The target is a reverse transcriptase zinc-binding domain-containing protein from Solanum.

Target sequence: MRRKFQIVNRCYMCLCNSESINHLFLHCTVATGLWNMFFSLFGLTWVMPRSLREAFVCWSSWKVGKSVKHIWSLVPACILWCLWTERNKRCFDGTPTPIFTFKARCLITLFGWVNLSPVLSVDSFLEFISSIDLCC

Starting binder sequence: MAKKIKLTKEQKEKYEKYFKSPKEFEDFVIFISGYADEGYDVDELFELQREYSELFGGMSPAEALEKLRKELLADAA

Folding the sequences together gives this model.
């Protein structure tokens, strides 16, 4: 049996809870901070959902202006990617990015994607979330 | 209301060359102007953009998510 059985990793981002998909990407204080930052940038408020799937369903159903809908649709992918890359940096390099700098990196990632991106479909993102939910 | 930041000649010469076009450079300057007012250091913002371009430039959101999925599954193995 070659599984990493019985290894309970503390979340590399907050150091306070066990790492899980829903914790890393949603409930961790770092992850929550990113979701709230982007809602605030669009002038919106929300109630934090219980799961990543619920967060995305909520996000995709939100009524935003036509001119910003493209940018809005990229934000969940941006959040997940930036959390994952920072988590890996901390896990393998051991040096956390200061929170102020990490938030700036997330905004710059979104800027880069707005200039490059095809539209992500809601169905594609739901398939992605399903695939990572089954992993752990 | 953030005003567009003014770059020194030295900053312009240093950073503009890392963008594909003068338009992309000006769009970035407009984008970061709001964050400079919030206390972000302008040189740090440009450096973060350069790091993004070198490591992940050209990667679409879909490609990034697929890379994330593959890495997550490999880590769980």
């Amino acid at each position: 049996m070659r599984r990493k059985f019985q290894i309970v990793n503390r979340c590399y981002m907050c150091l306070c809870n066990s790492e899980s998909i829903n914790h890393l990407f949603l409930h961790c204080t770092v992850a929550t901070g990113l979701w709230n930052m982007f809602f605030s940038l669009f002038g919106l408020t929300w109630v934090m959902p219980r799961s990543l799937r619920e967060a995305f369903v909520c996000w995709s159903s939100w009524k935003v202006g036509k001119s910003v809908k493209h940018i809005w649709s990229l934000v969940p992918a941006c959040i997940l990617w930036c959390l994952w890359t920072e988590r890996n940096k901390r896990c393998f390099d051991g040096t956390p990015t200061p929170i102020f700098t990490f938030k700036a990196r997330c905004l710059i990632t979104l800027f880069g994607w707005v200039n490059l991106s095809p539209v992500l479909s809601v169905d594609s993102f739901l398939e992605f979330i399903s695939s990572i939910d089954l992993c752990c | 209301m953030a005003k567009k930041i003014k770059l020194t000649k030295e900053q312009k010469e240093k950073y503009e060359k890392y963008f594909k076009s003068p338009k992309e450079f000006e769009d970035f300057v407009i984008f970061i102007s709001g964050y400079a007012d919030e206390g972000y250091d302008v040189d740090e913002l440009f450096e973060l953009q350069r790091e993004y371009s070198e490591l992940f430039g050209g990667m679409s959101p879909a490609e990034a998510l697929e890379k994330l999925r593959k890495e997550l599954l490999a880590d769980a193995a």

Nothing here is measured: every structure and every effect on binding is a computed prediction.

The first candidate changes the binder's Thr8 to Ser and Arg69 to Leu. Thr8, in a loop, has no steady contact, while Arg69, in helix 4, rests against the target's Phe128. What happens to binding?

Prediction: It improves. Leu69 keeps Phe128 and adds the target's Ser131, although binder Pro61 loses target Leu120. Ser8 makes no steady contact. Leucine plausibly suits an aromatic neighbour better than charged arginine, but neither change is tested alone. Both carry forward in the running best.

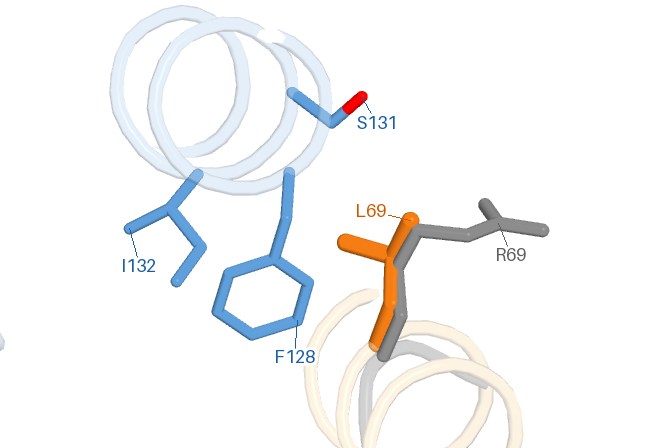
Arg69 to Leu, with the old side chain gray, the new one orange, and the target's Phe128, Ser131 and Ile132 blue. Here and below, any dashes link polar atoms that lie close in one sampled model; the discussion ignores those that don't recur across predictions.

Binder Asp27, in helix 2, lies against target Phe111. Glu71, in helix 4, leans on target Trp84 and hydrogen-bonds to it and to Asn88. With Asp27 to Pro and Glu71 to Met, would the binder hold on more firmly?

Prediction: No, far less firmly, and no reliable pose emerges. Proline may disrupt the helix, and methionine cannot replace glutamate's hydrogen bonds.

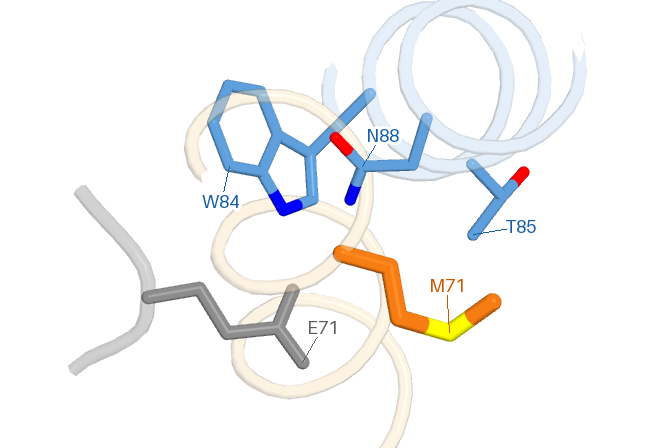
Glu71 to Met, overlaid on the earlier pose, beside target Trp84, Thr85 and Asn88.

Binder Phe28 touches target Ile108 and Phe111, and Glu44, in helix 3, hydrogen-bonds to target Thr101. Leu68 nestles among the target's Phe25, Leu80, Trp81, Trp84 and Phe128. Is binding worse or better with Phe28 to Tyr, Glu44 to Tyr and Leu68 to Ile?

Prediction: Much worse, with the binder's placement uncertain. Isoleucine branches closer to the backbone and may fit leucine's pocket poorly, though either tyrosine could also be responsible.

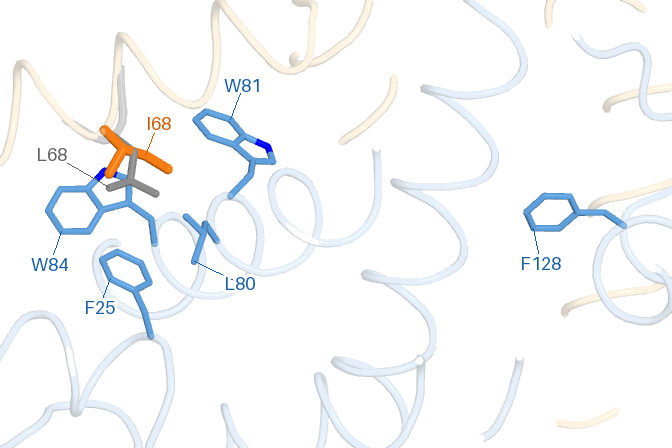
Leu68 to Ile among target Phe25, Leu80, Trp81, Trp84 and Phe128.

The binder's loop residue Tyr40 contacts target Phe100 and Ala104 and hydrogen-bonds to the Phe100 backbone. Leu48 touches target Thr101 and Ile108, and Glu71 bonds to target Trp84 and Asn88. Do Tyr40 to Glu, Leu48 to Ala and Glu71 to Asp reduce binding?

Prediction: Yes, they reduce it. Glu40 keeps only a contact with Phe100, Ala48 hardly reaches the target, and Asp71 holds Trp84 but loses Asn88. Binder Tyr35 and Leu45 pick up Phe100, apparently too little to compensate for three smaller side chains.

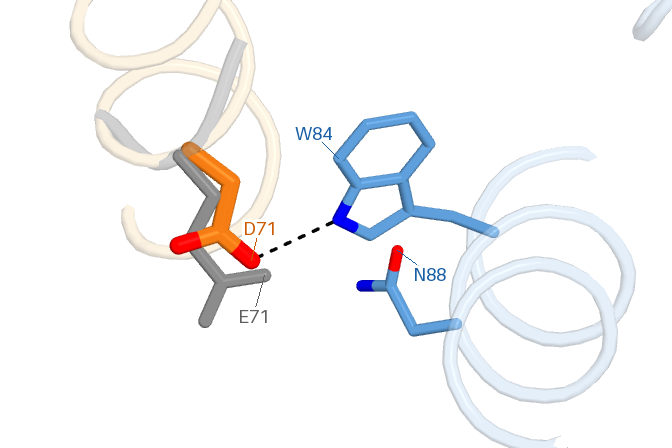
Glu71 to Asp beside target Trp84 and Asn88.

Binder Glu38 only brushes target Phe100, and the terminal Ala77 only brushes target Arg2. What do Glu38 to Val and Ala77 to Gln do to binding?

Prediction: They impair it, and the pose becomes doubtful. Such faint contacts do not explain the loss, although valine is a poorer helix former than glutamate.

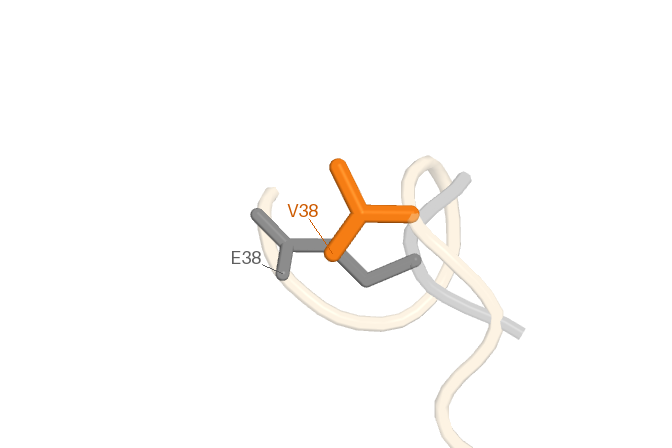
Glu38 to Val, with no target residue near enough to draw.

In binder helix 3, Tyr52 covers target Ile108, Thr109 and Gly112, while Glu54 has no steady partner. Would Tyr52 to His and Glu54 to Lys give a firmer hold?

Prediction: No, a much weaker one, with no dependable pose. Glycine leaves room for a broad ring on the target's helix, and the smaller, more polar histidine may fill it badly. The charge reversal may also matter.

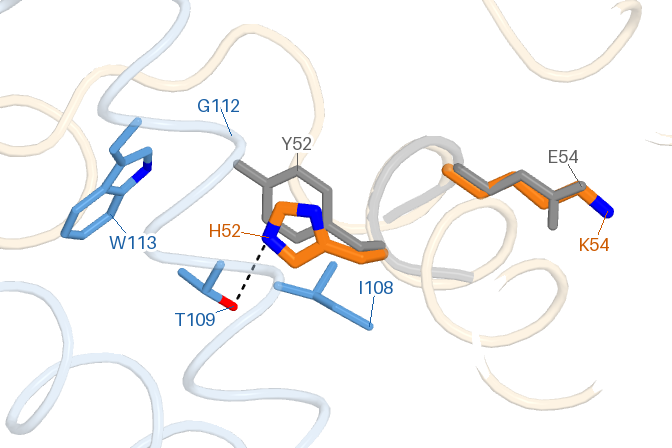
Tyr52 to His and Glu54 to Lys, with target Ile108, Thr109, Gly112 and Trp113.

Binder Tyr40 sits against target Phe100 and Ala104, and Glu44 bonds to target Thr101. Is binding worse or better with Tyr40 to Glu and Glu44 to Asp?

Prediction: Far worse, and the complex is uncertain. Both candidates containing Glu40 lose ground, which suggests that this nonpolar patch prefers a ring. Aspartate may also fall short of Thr101.

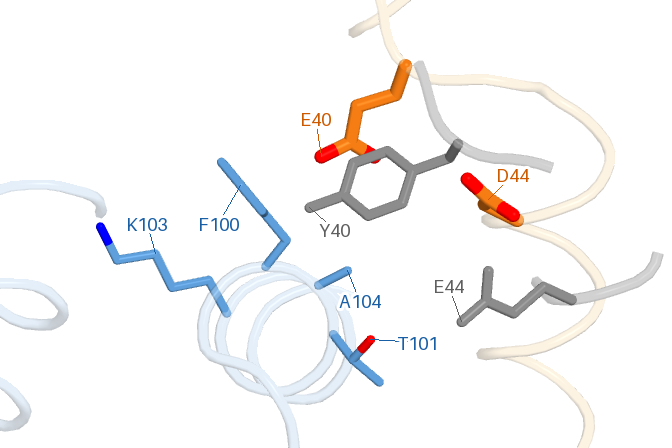
Tyr40 to Glu and Glu44 to Asp near target Phe100, Thr101, Lys103 and Ala104.

Binder Ser60, in a loop, grazes target Trp113 and Leu116, while Leu68 fills the pocket beside target Trp81 and Trp84. Do Ser60 to Ala and Leu68 to Phe reduce binding?

Prediction: Yes, sharply, leaving no trustworthy pose. Phenylalanine may crowd the pocket. Taken with the isoleucine candidate, this hints that shape matters here as well as hydrophobicity, though neither change stands alone.

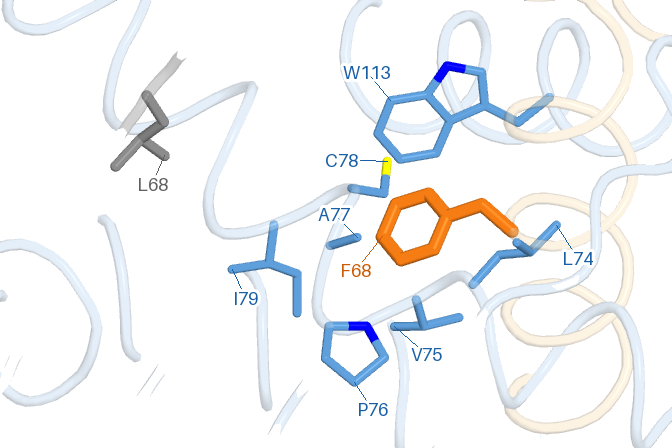
Leu68 to Phe, overlaid on the earlier pose, with target residues Leu74 through Ile79 and Trp113.

Binder Phe56, in helix 3, contacts target Trp81 and Thr85. Ala76 lightly touches target Arg3, Lys4, Phe5 and Cys135. How does binding respond to Phe56 to Arg and Ala76 to Asp?

Prediction: It suffers badly, and the binder cannot be placed reliably. Losing the aromatic partner of Trp81 is a plausible cause, and an acid near the target's basic residues does not rescue the candidate.

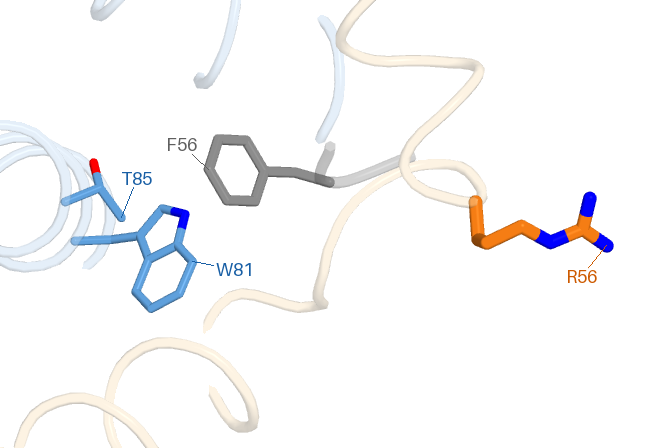
Phe56 to Arg, overlaid on the earlier pose, beside target Trp81 and Thr85.

Binder Glu24, in helix 2, skims target Phe111 and Asn115, and Leu69 meets target Phe128 and Ser131. With Glu24 to Tyr and Leu69 to Ser, would the binder grip more firmly?

Prediction: No, far less firmly, and its position is unclear. Serine is probably too small to cover Phe128, which both arginine and leucine reach. The tyrosine's share cannot be separated.

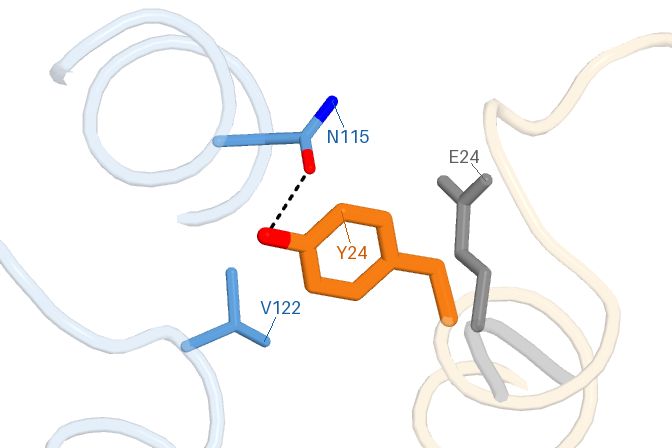
Glu24 to Tyr with target Asn115 and Val122.

Binder Glu51 just reaches target Arg105, while Glu71 bonds to target Trp84 and Asn88. Is binding worse or better with Glu51 to Asn and Glu71 to Lys?

Prediction: Much worse, without a credible pose. Lysine cannot accept glutamate's hydrogen bonds, and asparagine removes a negative charge near Arg105. Either could contribute.

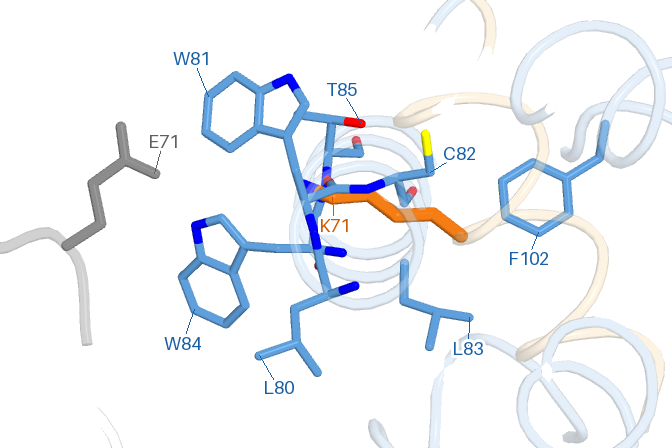
Glu71 to Lys, overlaid on the earlier pose, with target Leu80 through Thr85 and Phe102.

Binder Ala64, in helix 4, tucks against target Trp81 and Trp113, and Glu71 again starts out bonded to target Trp84 and Asn88. Do Ala64 to Trp and Glu71 to Tyr reduce binding?

Prediction: Yes, greatly, and the pose is unreliable. A space that suits alanine probably has no room for tryptophan. Position 71 also loses its carboxylate again.

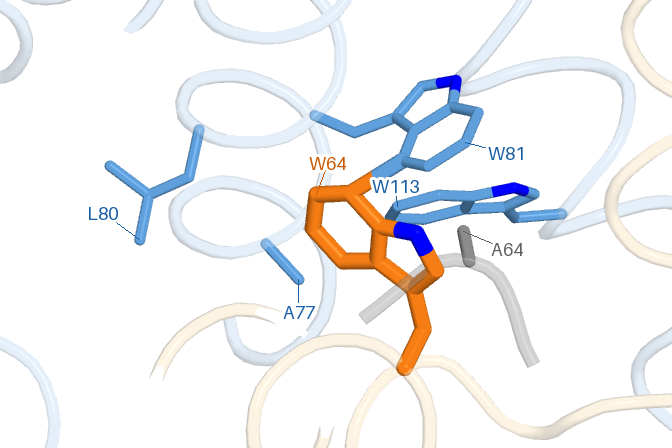
Ala64 to Trp among target Ala77, Leu80, Trp81 and Trp113.

Binder Tyr35, in helix 2, touches target Leu107, and Tyr52 lies over target Ile108, Thr109 and Gly112. What do Tyr35 to Phe and Tyr52 to Phe mean for binding?

Prediction: They weaken it and leave the pose in doubt. Only two hydroxyl groups disappear, and neither has a steady hydrogen bond to the target, so the contacts offer no explanation.

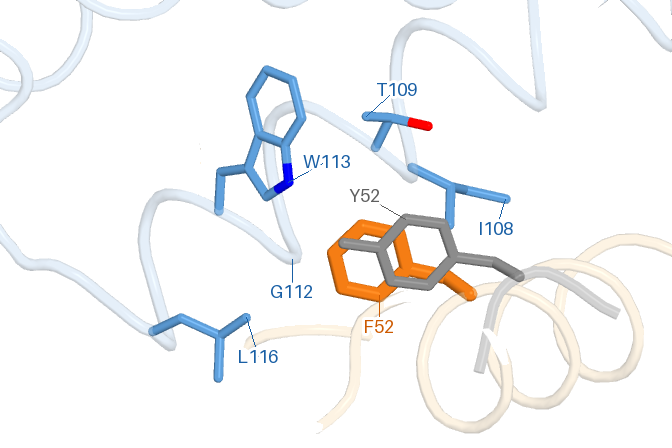
Tyr52 to Phe near target Ile108, Thr109, Gly112, Trp113 and Leu116.

Binder Gln49, in helix 3, contacts target Ile108, and Lys67, in helix 4, lies along target Trp81. Would Gln49 to His and Lys67 to His tighten the hold?

Prediction: No, they loosen it greatly, and no convincing pose appears. A compact, polar ring may replace lysine's long carbon chain poorly, or may not suit Ile108.

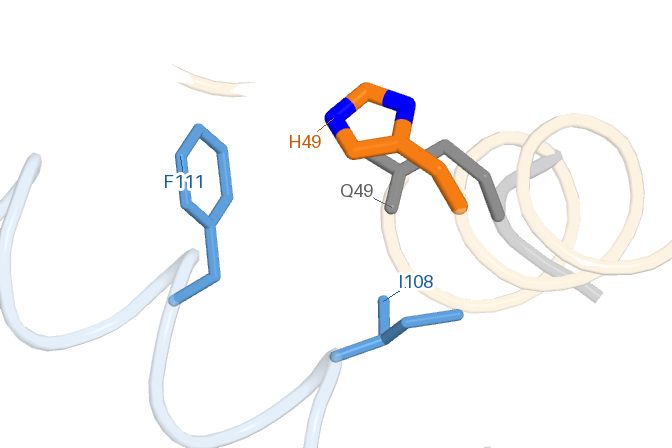
Gln49 to His beside target Ile108 and Phe111.

Binder Glu24 skims target Phe111 and Asn115, Tyr35 touches target Leu107, and Gln49 touches target Ile108. Is binding worse or better with Glu24 to Met, Tyr35 to Leu and Gln49 to Tyr?

Prediction: Far better. Met24 settles against Phe111 and Asn115, Leu35 keeps Leu107, and Tyr49 reaches both Ile108 and Phe111. Nearby contacts rearrange, with binder Tyr52 trading target Ile108 for Trp113. Fuller nonpolar coverage of Phe111 is a likely reason, though no single change can be credited. All three join the running best.

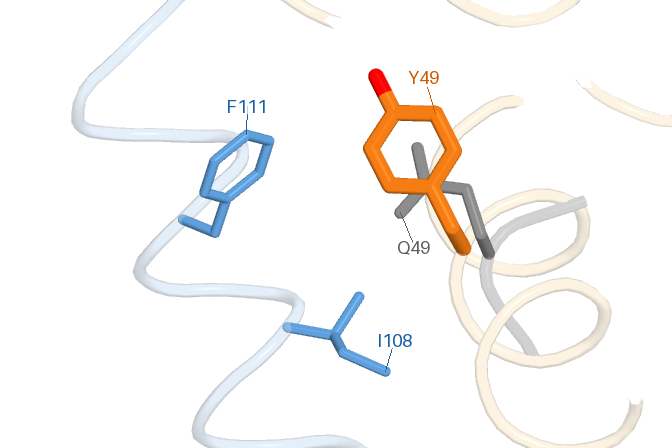
Gln49 to Tyr beside target Ile108 and Phe111.

In the binder's loops, Lys20 grazes target Leu116 and Gly58 has no steady contact. Do Lys20 to Ala and Gly58 to Asn reduce binding?

Prediction: No, they increase it. Neither new residue touches the target steadily. Binder Pro61 trades target Ser117 for Pro118, while Leu35 and Leu45 lose their contacts with target Leu107 and Ile108. These shifts do not explain the gain, which may come from loop shape. Both changes carry forward.

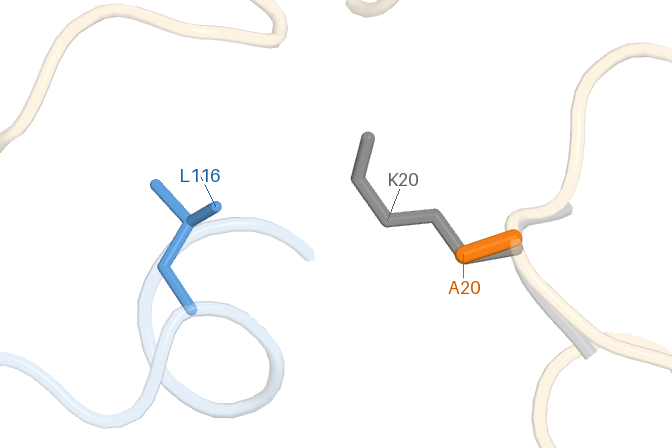
Lys20 to Ala near target Leu116.

Binder Glu38 brushes target Phe100, and Ala64 fits against target Trp81 and Trp113. What happens to binding with Glu38 to Lys and Ala64 to Tyr?

Prediction: It falls steeply. Tyr64 keeps only Trp113, and binder Met59 loses both tryptophans. Lys38 now meets target Leu134 and bonds to the Ile132 backbone, while other binder residues reach target Val122 and Ile129. The binder seems to shift across the surface, perhaps because a large ring again cannot fit at position 64.

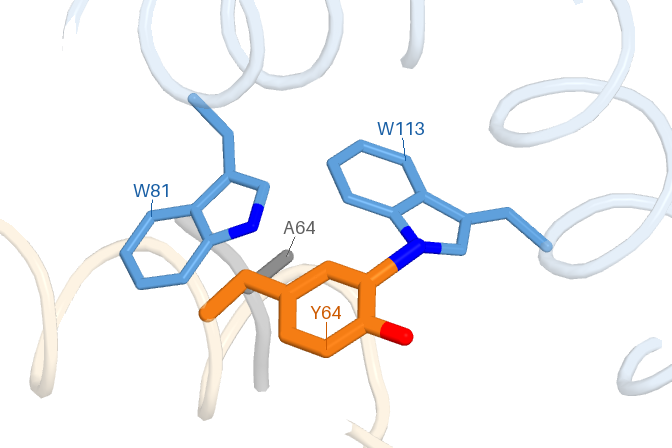
Ala64 to Tyr beside target Trp81 and Trp113.

The best design overall carries Thr8 to Ser, Lys20 to Ala, Glu24 to Met, Tyr35 to Leu, Gln49 to Tyr, Gly58 to Asn and Arg69 to Leu. It is predicted to bind far better than the starting design, with a confidently modelled interface.

Final binder sequence: MAKKIKLSKEQKEKYEKYFASPKMFEDFVIFISGLADEGYDVDELFELYREYSELFGNMSPAEALEKLLKELLADAA

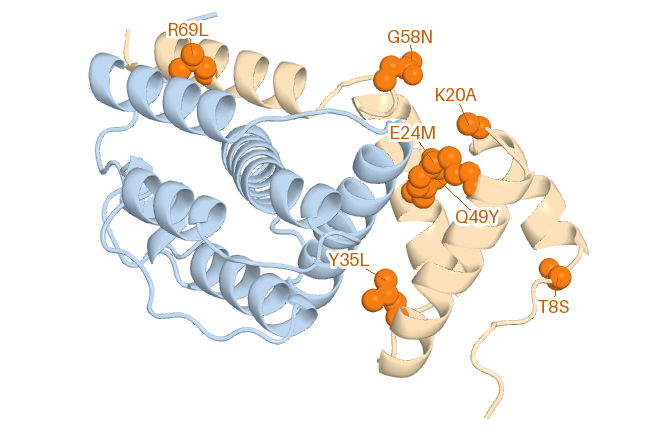
The final complex, with the target pale blue, the binder pale orange, and side chains that differ from the start as orange spheres.

What does this target want? The predictions favor close nonpolar packing on two patches. Around the target's Trp81, Trp84, Trp113 and Phe128, they favor binder leucines at 65, 68, 69 and 72, a small Ala64, and Phe56, Met59 and Pro61 alongside. Along the target's helix from Leu107 to Gly112, they favor flexible Met24 and the rings of Phe28, Phe31, Tyr49 and Tyr52, with Tyr40 covering target Phe100.

At the edges, the favored design keeps acidic side chains with specific target partners: Glu71 with Trp84 and Asn88, Glu44 with Thr101, Glu51 with Arg105, and Asp75 with Arg87. The predictions disfavor large rings at 64, reshaping Leu68, shrinking Leu48 or Leu69, replacing Glu71 or Tyr52, and putting charges in place of Tyr40 or Phe56. Because the changes always come in groups, each preference remains an inference.